The binder covered a largely helical surface of a DUF507 domain-containing protein from an Acidobacteriota bacterium. Leucines, alanines and a methionine formed its nonpolar middle, with charged side chains and stretches of loop around the edges.

Target sequence: MVRPSRERLNQLARELLDALARSQAVILLKDREVVRQAMAHALTDELRREEEREENARKRIAAMARHAPKHGTPEYEELFRKFVEEEYLREGLDT

Starting binder, a three-helix miniprotein of 82 residues: SIEADLLFADLIDEVLANASDEEIHIVLRALQRLESFIEARRAARADDDDDDEDDEADEIMLRLVRFMMRRVRRIMRRRRRR

The predicted pose of the binder on its target:
């Protein structure tokens, strides 16, 4: 499972905007490039926030010192996922 | 129109068909934050009649964001059943 790059997220934003344009489902927007930029910025900013959540989770595990599960074990991955979920809940986000 | 909405839904589903679960969740969370940002911007302008053009643009953007969020949530529910 590969973490999406900023380039990949920019591509998703372009594809979603292209779907809008092809569908004509929503009346043509006044500034199509502004909509694309807003979408791309929202996606890339969320990726940065995700990186911050993961770093916070790693720091919490590292703070456990010699009680910390070893990196690369199922125990580490379960705890890491749990701490990231706690970050989402603190922010009021869907998990 | 109903026909245009159905086409847009199909195109969105096509774009997201090959997106990973992580990418789908990032899209949803980004859309949630964009919705909140636009709502806050509109609330800050609520007593200012000079910005009717900006309010119209925000209304269009909110409808678009909310439509996409509904599609993304539908995809997430479908993937959970698998």
């Amino acid at each position: 499972m590969v973490r999406p790059s900023r380039e990949r997220l920019n591509q998703l934003a372009r594809e979603l905007l292209d779907a809008l344009a092809r569908s004509q489902a929503v009346i043509l927007l006044k500034d199509r490039e502004v909509v694309r930029q807003a979408m791309a910025h929202a996606l890339t900013d969320e990726l940065r926030r995700e990186e911050e959540r993961e770093e916070n989770a790693r720091k919490r595990i590292a703070a456990m010192a010699r009680h910390a599960p070893k990196h690369g074990t199922p125990e580490y991955e379960e705890l890491f996922r749990k701490f990231v979920e706690e970050e989402y809940l603190r922010e009021g986000l869907d998990t | 129109s109903i026909e245009a909405d159905l086409l847009f839904a199909d195109l969105i589903d096509e774009v997201l068909a090959n997106a990973s679960d992580e990418e789908i969740h990032i899209v949803l969370r980004a859309l949630q934050r964009l919705e909140s940002f636009i709502e806050a911007r509109r609330a800050a302008r609520a007593d200012d009649d000079d910005d009717d053009e900006d309010d119209e643009a925000d209304e269009i953007m909110l409808r678009l964001v909310r439509f996409m969020m509904r599609r993304v949530r539908r995809i997430m529910r479908r993937r959970r059943r698998r």

Every structure and binding effect described here was computed, not measured. Each variant was built on the baseline, the best design up to that point, and compared with it. All edits were made in the binder.

## Variant 1: position 29

Variant Arg29→Glu was predicted to behave as a compromised binder. From helix 2, the arginine had formed salt bridges with target Glu46 and Glu50 and rested against target Tyr88 and Leu93. With glutamate, the complex could not be modelled reliably. Placing a negative charge beside two carboxylates probably turned attraction into repulsion, and the edit was dropped.

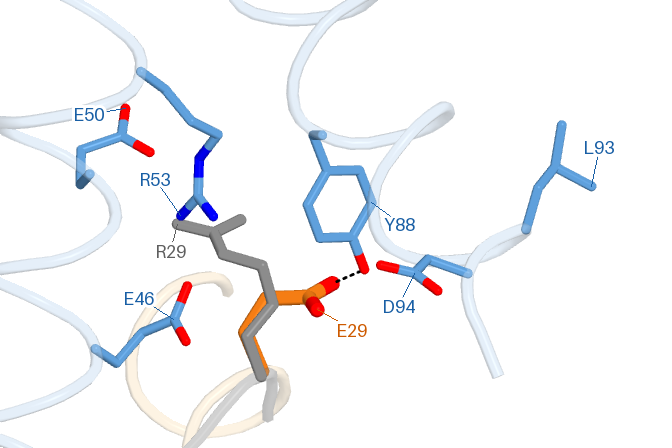
Arg29→Glu near target Glu46, Glu50 and Tyr88, with the old side chain gray, the new one orange and target residues blue. Only one of the repeated predictions is pictured each time, with dashes for its possible hydrogen bonds; only those that persist from model to model count as bonds in the text.

## Variant 2: position 64

The Leu64→Gly mutant was expected to bind more avidly than the baseline, and replaced it. The leucine in helix 3 had touched target Leu20 and Val26, whereas glycine only grazed Leu20. Binder Val27 and Met68, however, both gained contact with target Leu16. Removing the side chain may have let the helices settle more closely against the target.

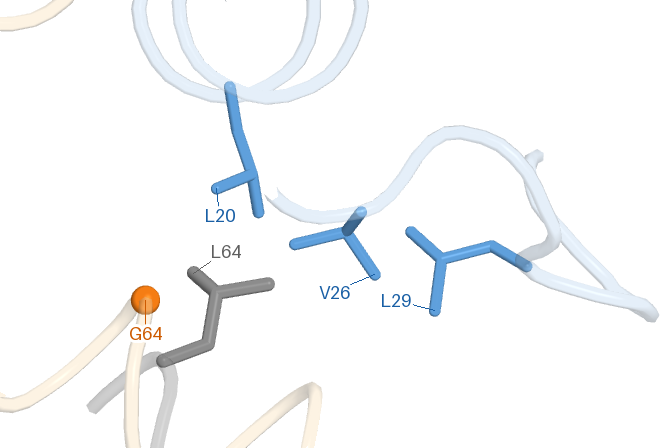
Leu64→Gly beside target Leu20, Val26 and Leu29.

## Variant 3: position 53

The Glu53→Asp variant was essentially no different from the baseline in predicted binding and was not kept. The shorter acid lost the salt bridge to target Lys30, and binder Leu7 lost touch with target Ser23. The bridge apparently contributed little, as is common for ion pairs exposed to water.

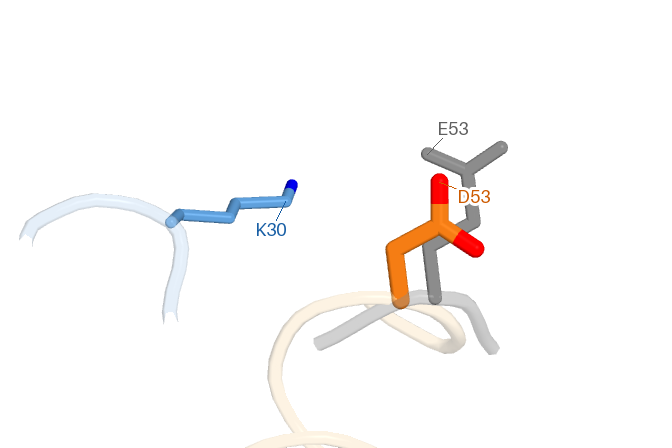
Glu53→Asp and target Lys30.

## Variant 4: positions 11 and 15

With Leu11→Gln + Val15→Tyr, computed binding fell steeply, and the baseline stood. On helix 1, Leu11 had lain against target Ala19 and Arg22, and Val15 against target Glu15 and Leu16. The variant yielded no dependable bound structure. Glutamine may have been too polar or tyrosine too bulky, but their effects could not be separated.

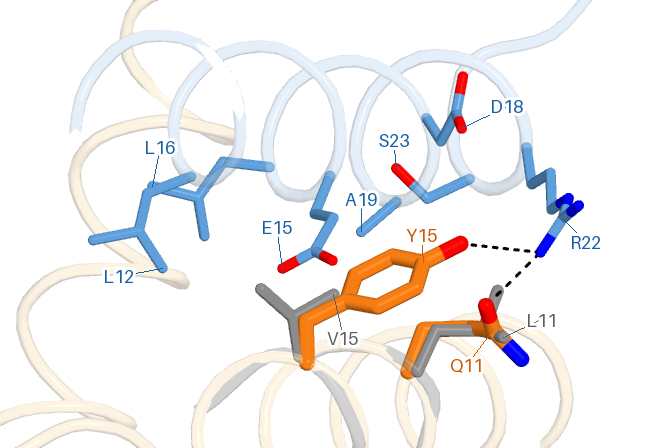
Leu11→Gln + Val15→Tyr opposite target Glu15, Leu16, Ala19 and Arg22.

## Variant 5: positions 57 and 60

The Ala57→Gln + Ile60→Ser variant showed better predicted binding and became the baseline. Neither original helix 3 residue had engaged the target consistently. Gln57 now lay along target Leu28, Leu29 and Lys30 and hydrogen-bonded to the backbone of Ile27, Leu29 and Lys30, while Ser60 bonded to the backbone of target Ile27. Elsewhere, binder Met68 reached target Leu20, and binder Leu31 left target Met39.

Loops often leave backbone groups free to accept or donate hydrogen bonds, which plausibly explains why these polar side chains suited a stretch so rich in nonpolar residues.

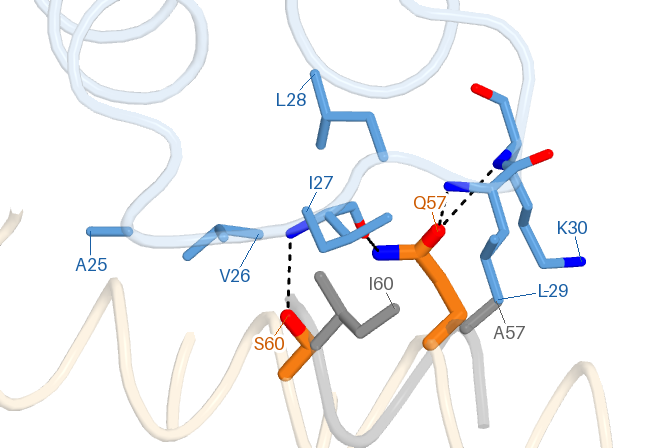
Ala57→Gln + Ile60→Ser alongside target Ile27, Leu28, Leu29 and Lys30.

## Variant 6: position 33

Swapping in Arg33→Glu left a far weaker binder in the prediction, so the arginine stayed. It had bridged from helix 2 to target Glu46 and Glu91, despite the nearby positive charges of target Arg49 and Arg53. Glutamate paired with Arg49 instead, and binder Arg29 lost a hydrogen bond to target Tyr88. Neither the new bridge nor some added nonpolar contacts compensated, suggesting that the acids dominated this mixed patch.

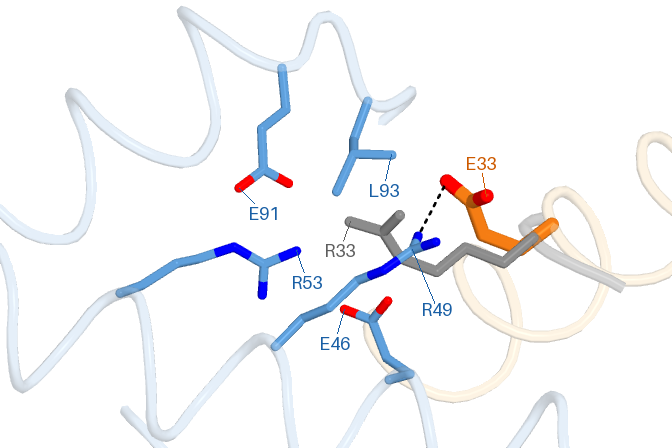
Arg33→Glu among target Glu46, Arg49, Arg53 and Glu91.

## Variant 7: positions 56 and 57

Variant Glu56→Ser + Gln57→Lys behaved as a poorer binder in the model and was set aside. Glu56 had only brushed target Leu29, whereas Gln57 had held the backbone of that loop. Neither replacement maintained a contact. The loss of glutamine was the likelier cause, since lysine cannot both donate and accept hydrogen bonds as an amide does, although this pair did not isolate it.

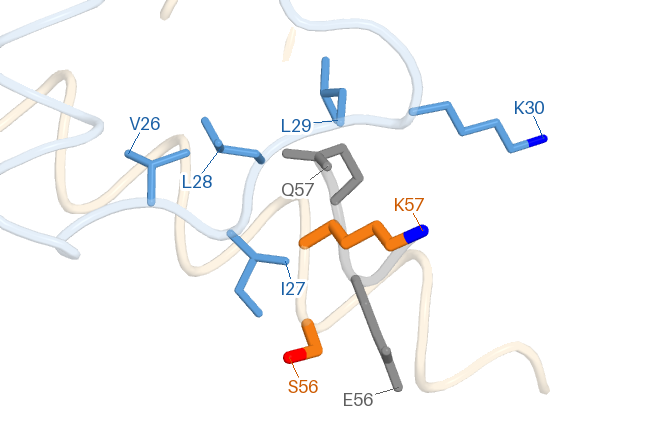
Glu56→Ser + Gln57→Lys beside the target loop from Val26 to Lys30.

## Variant 8: position 57

The Gln57→Leu mutant was predicted to bind less avidly than the baseline, which retained glutamine. Leucine made only a glancing contact with target Ile27, giving up both the backbone hydrogen bonds and the fit along target Leu28 to Lys30. Because it is similar in size to glutamine, this single edit pointed to the amide as the useful feature.

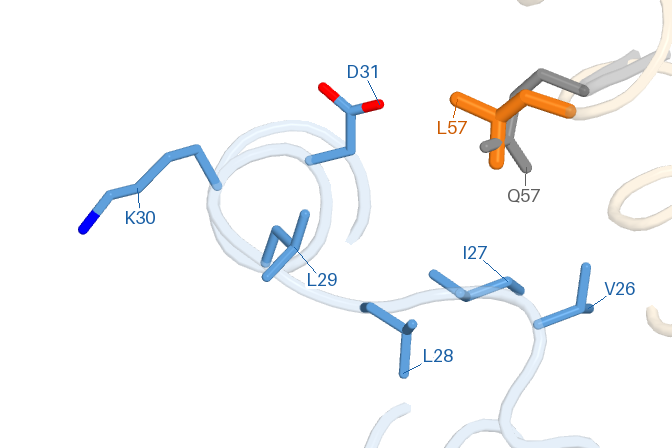
Gln57→Leu near target Ile27, Leu28, Leu29 and Lys30.

## Variant 9: position 65

The Val65→Phe variant was a stronger predicted binder than the baseline and was carried forward. Valine had made no lasting contact from helix 3, but the phenyl ring reached target Leu20. Binder Leu34 also came to rest against target Ala38, Met39 and Ala42. The larger side chain seemed to fill spare room and consolidate the nonpolar middle of the interface.

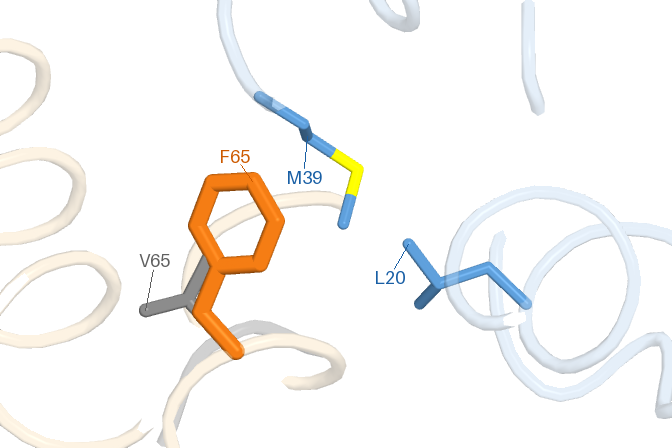
Val65→Phe with target Leu20 and Met39.

## Variant 10: positions 7 and 68

Predicted binding went down sharply with Leu7→Arg + Met68→Gln, and both edits were discarded. Leu7 on helix 1 had touched target Ser23, and Met68 on helix 3 had covered target Leu16 and Leu20. No trustworthy arrangement of the complex emerged. An amide between those leucines, or a new positive charge near target Arg22, could each have been costly.

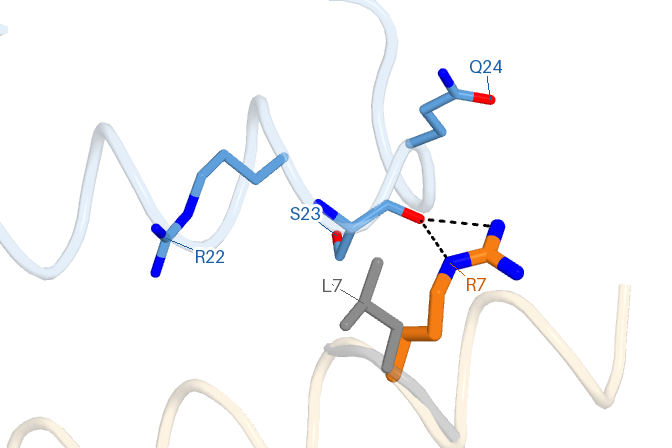
Leu7→Arg beside target Arg22, Ser23 and Gln24.

## Variant 11: positions 22 and 68

The Glu22→Phe + Met68→Gln variant showed much poorer computed binding and was not adopted. On helix 2, phenylalanine gave up the salt bridge to target Arg3 and lay against target Pro4 and Glu50. Gln68 kept neither of methionine's leucine contacts, and binder Arg29 lost its bridge to target Glu50. Met68→Gln had now appeared in two steep declines, which cast suspicion on it, though it was never tested alone.

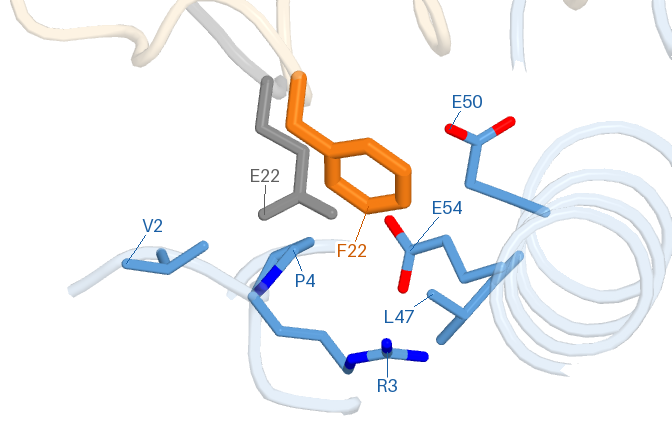
Glu22→Phe near target Arg3, Pro4, Glu50 and Glu54.

## Variant 12: position 20

Swapping in Ser20→Thr left predicted binding about equally good, and the baseline was unchanged. Serine, in the loop after helix 1, had touched target Met1, and threonine did not. Binder Met61 and Arg80 also lost their respective contacts with target Leu28 and Thr95. These peripheral interactions appeared dispensable.

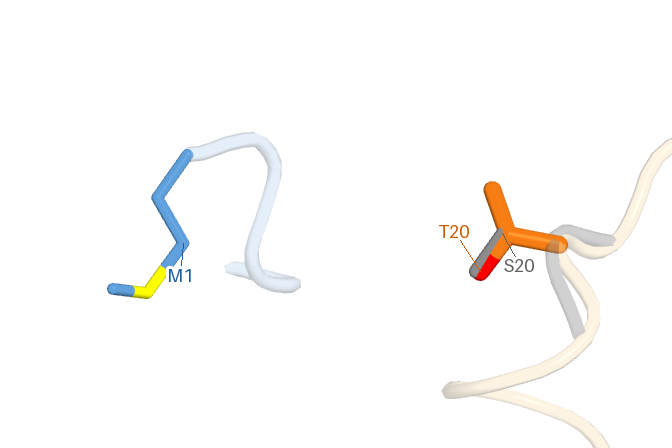
Ser20→Thr and target Met1.

## Variant 13: position 26

Variant Ile26→Asn was modelled as a severely compromised binder and went no further. From helix 2, isoleucine had nestled among target Pro4, Leu43, Glu46 and Leu47. Asparagine hydrogen-bonded to the Leu43 backbone and still touched Leu43 and Glu46, but lost Pro4 and Leu47. One hydrogen bond probably could not repay the cost of burying an amide in this mostly nonpolar pocket.

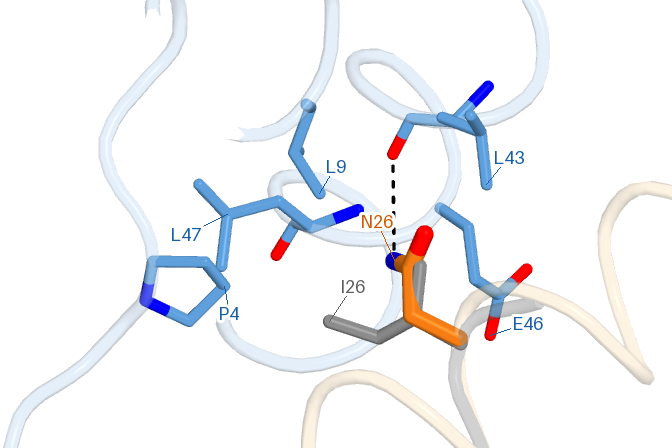
Ile26→Asn among target Pro4, Leu43, Glu46 and Leu47.

## Variant 14: position 22

The Glu22→Tyr mutant was expected to bind about as well as the baseline, so glutamate remained. Tyrosine surrendered the salt bridge to target Arg3 but lay against target Arg3, Pro4, Leu47 and Glu50. It also hydrogen-bonded to target Glu54, whose charge had opposed the glutamate. Gains and losses apparently balanced. This tolerance of a ring further implicated Met68→Gln in variant 11, although phenylalanine lacks the hydroxyl and need not have behaved alike.

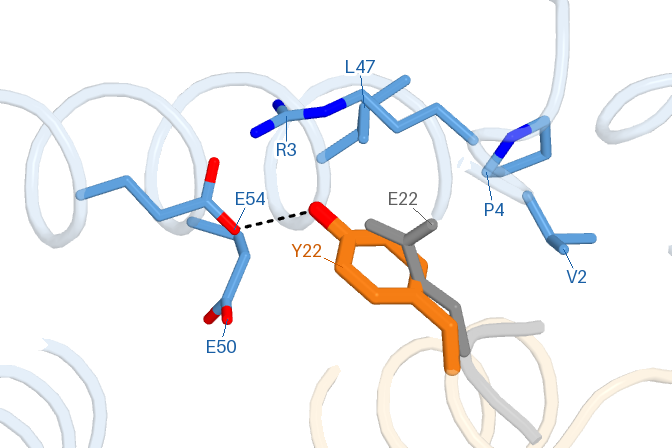
Glu22→Tyr near target Arg3, Pro4, Leu47, Glu50 and Glu54.

## Variant 15: positions 56 and 59

The Glu56→Pro + Glu59→Ser variant was much the same as the baseline in predicted binding and was not retained. Neither helix 3 glutamate had a persistent partner on the target. Proline merely skimmed target Leu29, and serine stayed clear, so the interface seemed to depend little on either position.

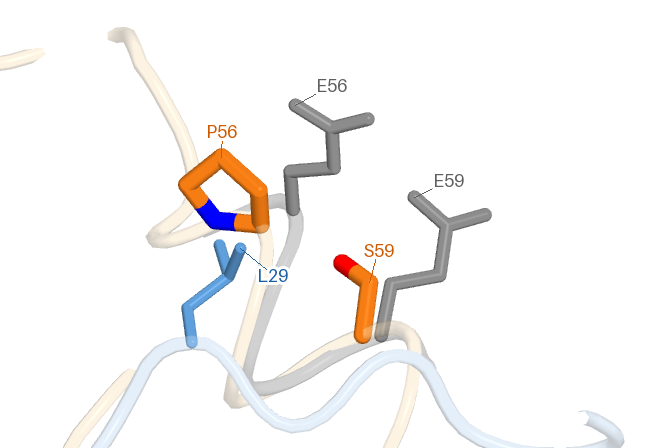
Glu56→Pro + Glu59→Ser with target Leu29.

## Variant 16: positions 16 and 65

With Leu16→Arg + Phe65→His, predicted binding dropped a long way, and the baseline held. Binder Leu16, on helix 1, had been in faint contact with target Leu12, and Phe65 had leaned on target Leu20. The variant's placement on the target was too uncertain to read. Both edits brought polar groups toward leucines, and either may have been responsible.

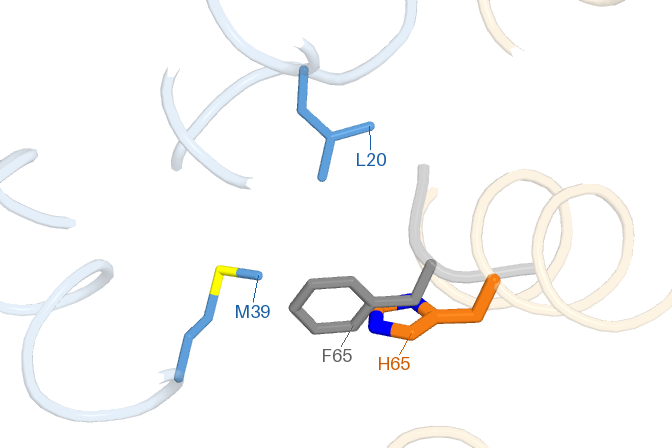
Phe65→His beside target Leu20 and Met39.

## The resulting design

The best design was variant 9, which carried Leu64→Gly + Ala57→Gln + Ile60→Ser + Val65→Phe, all in helix 3. Its interface was modelled with confidence, and it was predicted to bind far better than the starting design.

Final sequence: SIEADLLFADLIDEVLANASDEEIHIVLRALQRLESFIEARRAARADDDDDDEDDEQDESMLRGFRFMMRRVRRIMRRRRRR

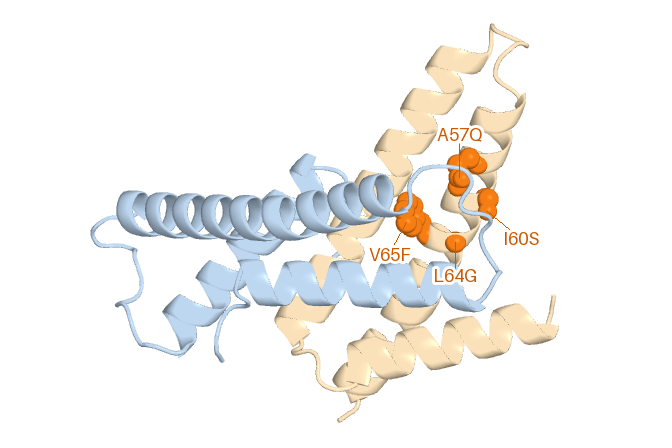
The whole final complex, with the target pale blue, the binder pale orange and the side chains that differ from the start shown as orange spheres.

## What this target wanted

The predictions favored a nonpolar core with well-placed polar partners around it. Binder Ile26 suited the pocket by target Pro4, Leu43 and Leu47, and Phe65 suited target Leu20, with glycine preferred to leucine at position 64. Met68, over target Leu16 and Leu20, and the helix 1 residues Leu7, Leu11 and Val15 also appeared worth keeping, although they were only edited in pairs.

Around that core, the models favored arginines at binder positions 29 and 33, facing target Glu46, Glu50 and Glu91. They also favored an amide at position 57, accompanied by Ser60, to hydrogen-bond with the target backbone from Ile27 to Lys30. Binder positions 20, 22, 53, 56 and 59 tolerated at least some change. The choices to avoid, by these predictions, were acids at 29 or 33, polar side chains in the core, and replacements at 57 that let go of the loop backbone.